# Side-chain swaps in a nanobody against a RelE/ParE family toxin

The target, a type II toxin-antitoxin system RelE/ParE family toxin from Myroides: MNYTKNMTYNIVILPSAIHDLDAIFEYYFLISKRILNSFKKEFDKTLKVLKSNPFFQIRYNDIRAISIKKFPYVIFFRVDPYKQMIHIVAVFNTSQNSDKYPV

The starting nanobody (VHH): QVQLVESGGGLVQAGGSLRLSCTASGRTSDILSSAWFRQAPGKEREFLATVMWRVGWTYYMDSVKGRFTISRDKGKNTVYLQMDSLKPEDTAVYYCTANDRRDPTYQYWGQGTQVTVSS

Predicted complex (target, then binder):
Amino acid sequence: MNYTKNMTYNIVILPSAIHDLDAIFEYYFLISKRILNSFKKEFDKTLKVLKSNPFFQIRYNDIRAISIKKFPYVIFFRVDPYKQMIHIVAVFNTSQNSDKYPV
Amino acid sequence: QVQLVESGGGLVQAGGSLRLSCTASGRTSDILSSAWFRQAPGKEREFLATVMWRVGWTYYMDSVKGRFTISRDKGKNTVYLQMDSLKPEDTAVYYCTANDRRDPTYQYWGQGTQVTVSS
């Protein structure tokens, strides 16, 4: 199947992912504003990648995942190809036990 | 526990600007983030933009990026949507939302404010 290279997906960040992001931003804010800004940049870059090609392999049920470069976090998301929508469901620390991954 | 009231809607000509306000009351310390949605007649609600209250990170839908700016004033418990270069297709009811710090599944909604853009 030829995915639509010139079409972009719209991203909605669900409340569960907003809660994850708030905790991550607070953690890095307490360490260094420079590190926090670097995380924001890498997070935004990762969203940009998803907007152009979100069809990463399904990890579990209909949830897909993409790693954030330079940081130990993974974005979990769902794709609705009919509405061209991506729902970010979680942002999860990869150093945690995998049994705690979202289902 | 949090009430949201939108204001600043109205009638404006294409190419014009409006600034929407959303004032929060109640337990405003529970707010993580605010967002704006809109709904045109006969269409589904559409997410537009979000801002996180603590660190000011923002995200915009492509359809409004560059024309709309979301911001917040923590001292006034208010989030804004500055809408520039308005088009007739921006006509909709605009809703302010806020996400609860304590419950990741809960989202507060305002009653909405009408924006009408005439050609």

The site is a largely helical face of the toxin and its neighbouring strands. In the starting complex, the binder's CDR2 lays M52, V55, W57 and Y59 on a hydrophobic patch that includes target I11, I13, L21, F25, F43 and L47. CDR1 and CDR3 meet the helix around target P15 to D22, while framework E44 and D62 pair with target K83 and K51.

Structures and outcomes alike come from a prediction model, with nothing measured in the lab. Numbering runs sequentially along each chain, not by an antibody scheme, and residues belong to the binder unless marked as the target's.

Trial 1. P104R, in CDR3, leaves predicted binding essentially unchanged from the starting design. Proline makes a backbone-to-backbone hydrogen bond with target S16 and rests against target H19. Arginine keeps both, engages target S16 further and adds a salt bridge to target D20. The contacts do not explain why these additions bring no gain, and the starting design remains the current lead.

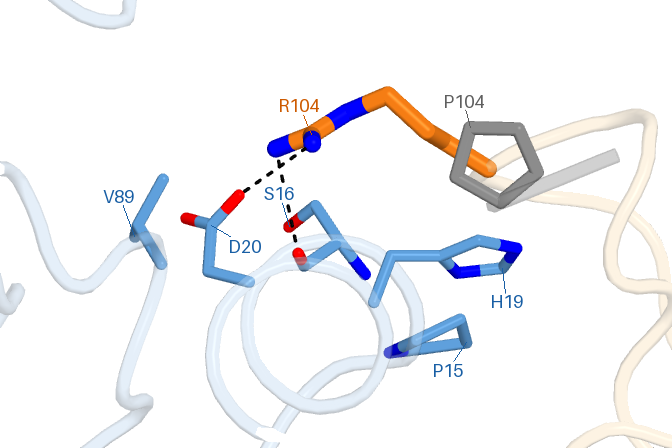
P104R, with the old side chain in gray, the new one in orange and target P15, S16, H19, D20 and V89 in blue. Only one of the repeated predictions is pictured each time, with dashes for its possible hydrogen bonds; the text follows the consensus of the predictions, so the two can differ.

Trial 2. D103S, also in CDR3, ranks worse than the current lead. The aspartate has no stable contact with the toxin, whereas the serine's backbone hydrogen-bonds to target H19. New packing also appears elsewhere, including Y106 against target P15. None of this accounts for the decline, and the swap is not kept.

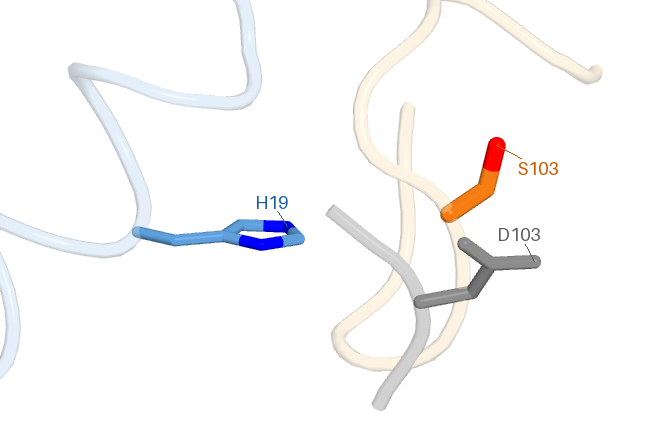
D103S, shown with target H19.

Trial 3. With R54H in CDR2, the modelled interface deteriorates. Arginine lies against target E26 and forms a salt bridge with it, while histidine only grazes target D22. A shorter, mostly neutral side chain is probably a poor partner for this acidic stretch of helix, so R54 stays.

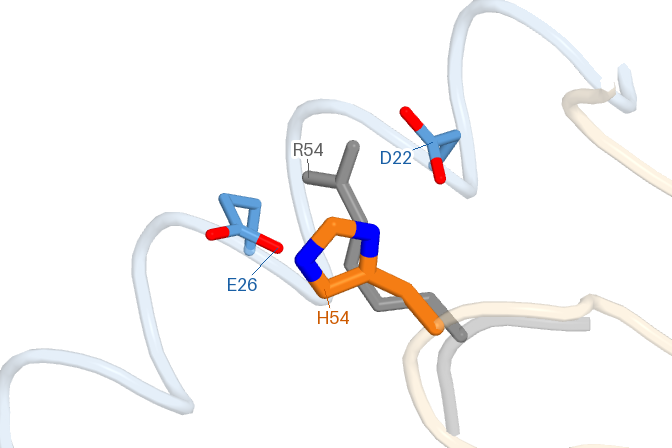
R54H, shown with target D22 and E26.

Trial 4. The CDR2 swap Y59F underperforms in silico. Tyrosine sits on target I11 and L47, and phenylalanine keeps both while also reaching target I13. The packing therefore does not explain the loss. The hydroxyl is the only chemical difference, which suggests that it contributes something, and Y59 is retained.

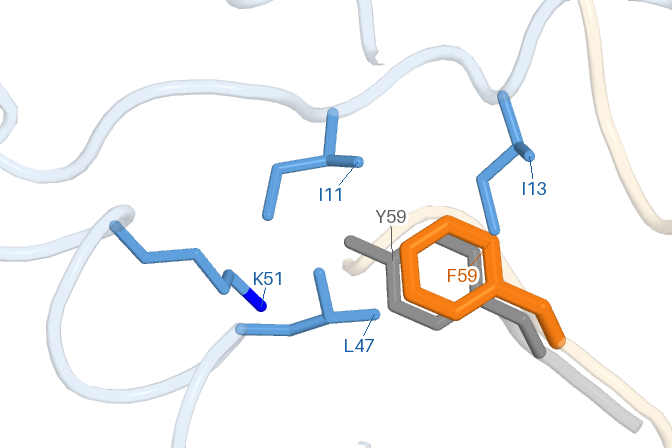
Y59F, shown with target I11, I13, L47 and K51.

Trial 5. P104Q ranks level with the current lead and is not adopted. Glutamine preserves the backbone hydrogen bond with target S16 and the contact with target H19, while S33 and M52 pick up target I18. Since proline, arginine and glutamine fare alike, this CDR3 position seems to work mainly through its backbone.

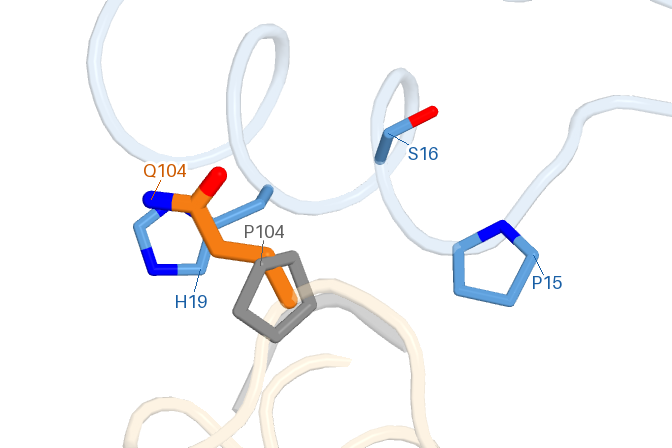
P104Q, shown with target P15, S16 and H19.

Trial 6. After D100L in CDR3, predicted binding is about the same. Neither aspartate nor leucine engages the toxin consistently, which may be why trading a charge for a hydrophobic group matters so little. The neighbouring R101 loses its backbone hydrogen bond to target H19 at no apparent cost. The current lead stands.

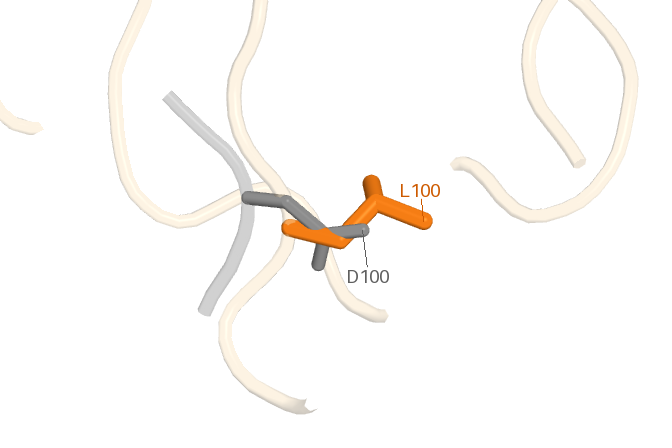
D100L, with no target residue near enough to draw.

Trial 7. L32Y, in CDR1, outperforms the current lead in silico. Tyrosine touches the same residues as leucine, target I18, H19 and D22, but its broad ring plausibly covers this partly polar surface better. Elsewhere, M52 gains target I18, R54 reaches target F29 and R101 forms a salt bridge with target E26. Meanwhile N99 leaves target P15, and R101 loses its backbone bond to target H19. The benefit may thus come partly from a resettling of the loops. The L32Y design becomes the current lead.

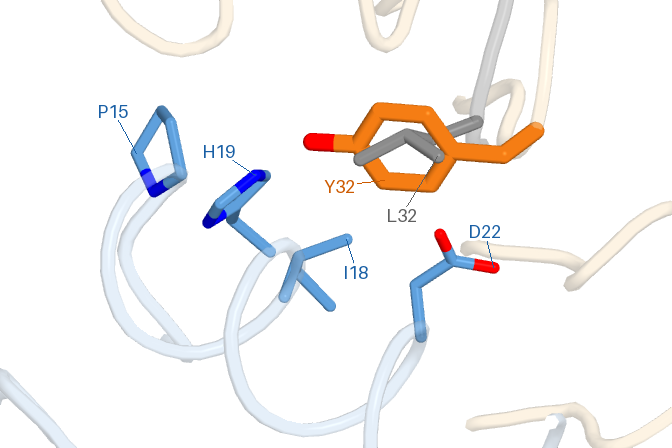
L32Y, shown with target P15, I18, H19 and D22.

Trial 8. With D103S, now made on the L32Y background, the modelled interface improves. Where aspartate has no lasting contact, serine makes a backbone-to-backbone hydrogen bond with target S16. Y32 gives up target D22 to lie against target P15 and hydrogen-bond to its backbone, and S33 meets target I18. In CDR2, R54 loses target F29 and V55 loses target F25. The same swap ranks worse alongside L32, so its value depends on position 32, perhaps because it permits a seating that tyrosine can exploit and leucine cannot. L32Y+D103S is carried forward as the current lead.

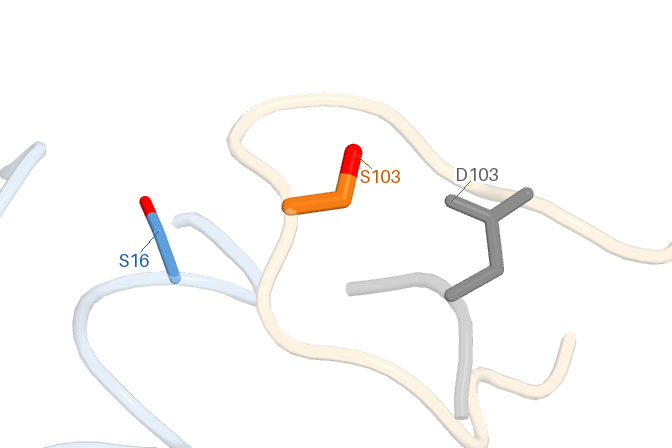
D103S and target S16, with the old binder superposed on the new pose.

Trial 9. S103H reduces predicted binding. The backbone bond to target S16 disappears, and histidine finds no stable partner. Y32 slips from target P15 back to target D22, S33 leaves target I18, and V55 gains target F25 and F29. This largely reverses the preceding rearrangement, suggesting that a small side chain suits this turn of CDR3 when Y32 is present. S103 stays.

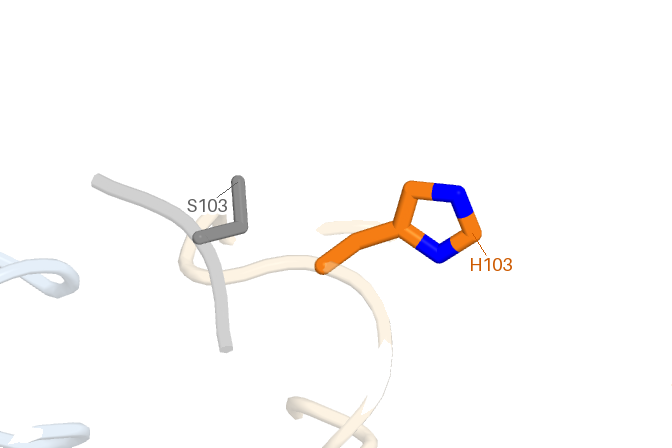
S103H, with the old binder superposed on the new pose and no target residue near enough to draw.

Trial 10. R54D ranks worse and is set aside. In the current lead, this CDR2 arginine lies against target D22 and forms its salt bridge there. Aspartate makes no consistent contact, and both S33 and W57 lose target I18. The likely reason is that a short, negative side chain cannot pair with target D22 or E26 and may be repelled by them.

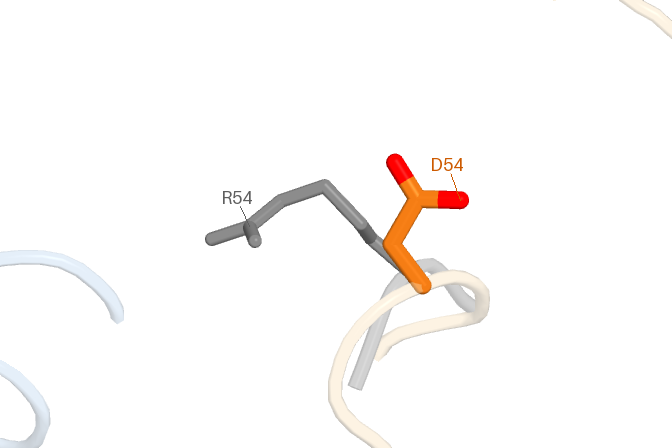
R54D, with the old binder overlaid on the new pose and no target residue within drawing range.

Trial 11. In CDR3, R102S underperforms the current lead in silico. By this stage R102 lies across target S16, H19 and F92 and forms a salt bridge with target D20. Serine keeps none of these contacts, and Y32 also loses its hold on target P15. Arginine appears to supply both reach and charge, and it is retained.

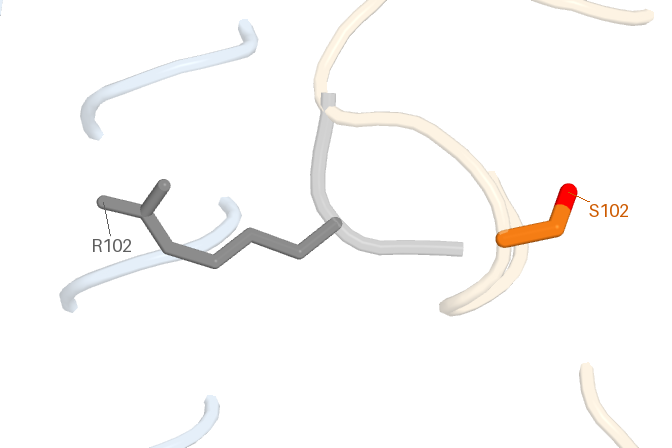
R102S, with the old binder superposed on the new pose and no target residue close enough to show.

Trial 12. With Y32Q, the modelled interface deteriorates sharply. Glutamine still touches target I18 and H19, but loses both the packing against target P15 and the hydrogen bond to its backbone. All three CDRs are affected, as S33 leaves target I18, R54 loses its packing with target D22 and R102 leaves target S16. A flexible polar side chain apparently cannot replace a hydroxyl held on a rigid ring, so Y32 stays.

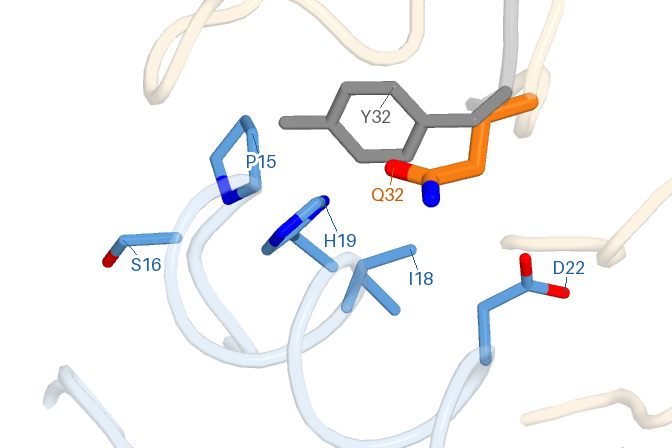
Y32Q, shown with target P15, S16, I18, H19 and D22.

Trial 13. N99F, in CDR3, ranks far worse than the current lead. Asparagine rests on target P15, and phenylalanine covers both target P15 and I18. At the same time, Y32 loses its packing and hydrogen bond at target P15, and S33 loses target I18. The new ring probably competes with CDR1 for the same surface, displacing contacts more useful than those it adds. The swap is dropped.

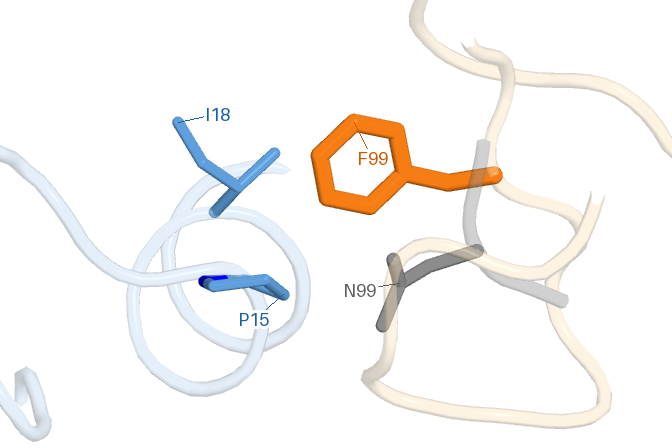
N99F, shown with target P15 and I18.

Trial 14. R102N lowers predicted binding. Like serine, asparagine holds no contact with the toxin, giving up the salt bridge to target D20 and the packing on target S16, H19 and F92. Y32 again comes away from target P15. Two shorter, neutral replacements behave alike, so polarity alone seems insufficient, although they do not separate length from charge. R102 stays.

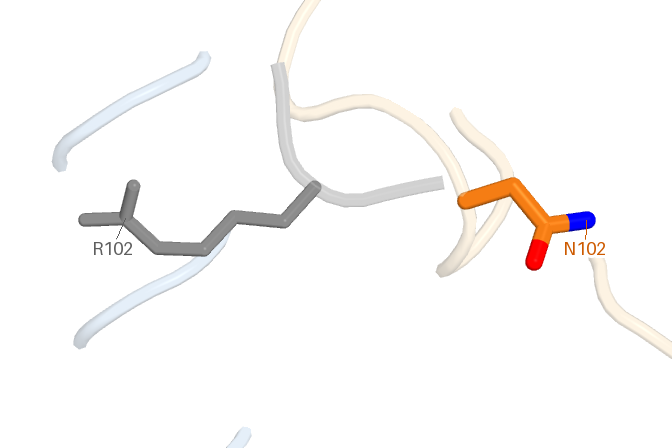
R102N, with the old binder overlaid on the new pose and no target residue near enough to draw.

Trial 15. R54K performs on a par with the current lead in silico. Lysine trades arginine's salt bridge with target D22 for one with target E26, and W57 loses target I18. Set beside the histidine and aspartate results, this suggests that position 54 needs a long, positive side chain and that either acid can serve as its partner. The current lead keeps arginine.

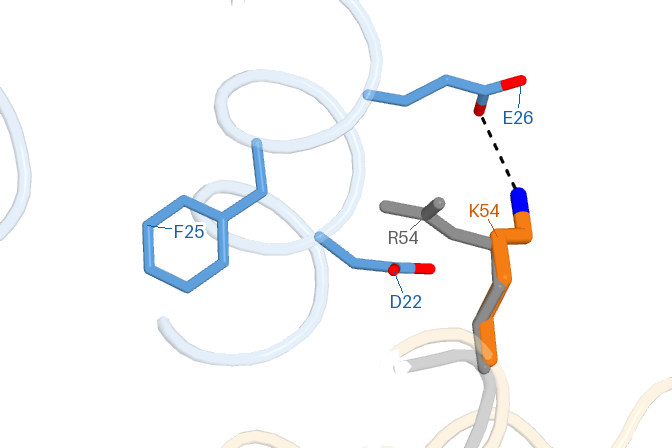
R54K, shown with target D22, F25 and E26.

Trial 16. The CDR1 swap S33T leaves predicted binding much as it is. Both side chains touch target I18, so there appears to be room for the extra methyl group but no reward for it. R54 loses its packing with target D22, as does P104 with target S16, without evident penalty. The swap is not carried forward.

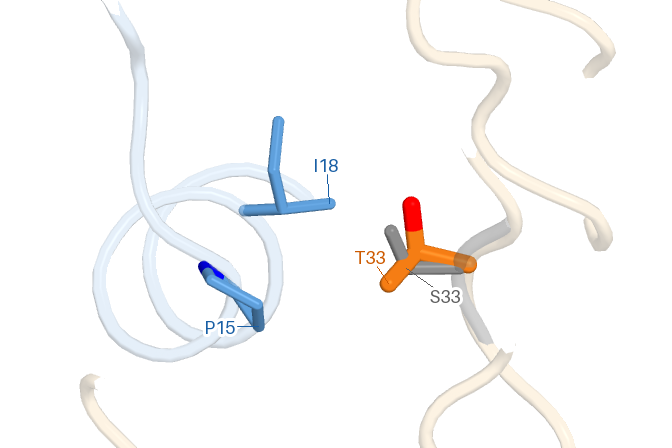
S33T, shown with target P15 and I18.

Trial 17. Y32I greatly reduces predicted binding. Isoleucine contacts target I18, H19 and D22, as the original leucine does, but misses target P15 and has no hydroxyl to offer its backbone. S33 and W57 lose target I18 and framework F47 loses target V12, although V55 and Y59 regain target F25 and L47. Leucine, glutamine and isoleucine all trail tyrosine, which points to its ring, its hydroxyl or both. Y32 is kept.

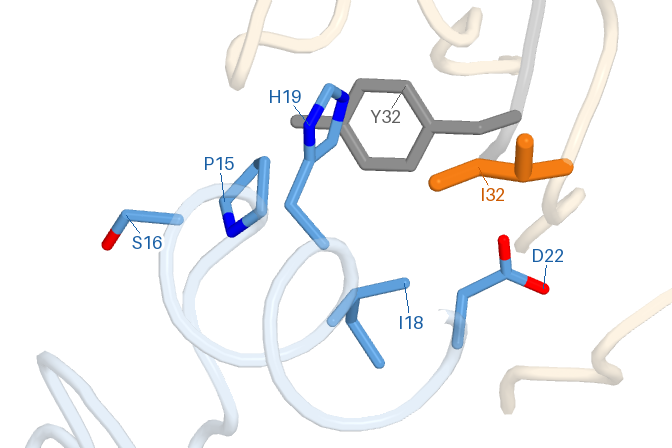
Y32I, shown with target P15, S16, I18, H19 and D22.

The best design overall is L32Y+D103S, which ranks far better than the start and has a confidently predicted interface.

Its sequence: QVQLVESGGGLVQAGGSLRLSCTASGRTSDIYSSAWFRQAPGKEREFLATVMWRVGWTYYMDSVKGRFTISRDKGKNTVYLQMDSLKPEDTAVYYCTANDRRSPTYQYWGQGTQVTVSS

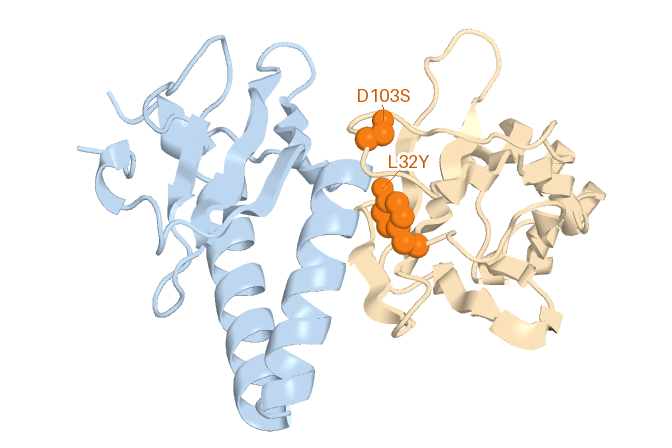
The whole final complex, with the target in pale blue, the binder in pale orange and the side chains changed by L32Y+D103S as orange spheres.

Against this target, the predictions favor a close fit around the start of the helix, from target P15 to H19. Tyrosine is preferred at position 32, where it covers target P15, I18 and H19 and hydrogen-bonds to the backbone of that proline. Serine at 103 adds a backbone bond to target S16, but helps only in the design that already has Y32. Nearby, position 33 accepts serine or threonine, and position 99 does much better with asparagine than with a bulky ring.

The predictions also favor long, positive side chains opposite the helix's acids: arginine at 102 for target D20, and arginine or lysine at 54 for target D22 or E26. M52 and W57 cover the hydrophobic patch around target I18, L21 and F25, and framework E44 and D62 keep their salt bridges, though no trial tests these residues. Tyrosine is preferred to phenylalanine at 59, and its hydrogen bond to the backbone of target I11 in the final model offers a possible reason.

The changes to avoid, on these predictions, are shorter neutral or acidic residues at 54, shorter neutral ones at 102, loss of either interface tyrosine at 32 or 59, and added bulk at 99 or 103. Positions 100 and 104 tolerate the swaps tried on the starting design without gaining from them. A new contact is not in itself a predicted improvement, so each swap is best judged together with what it does to the neighbouring loops.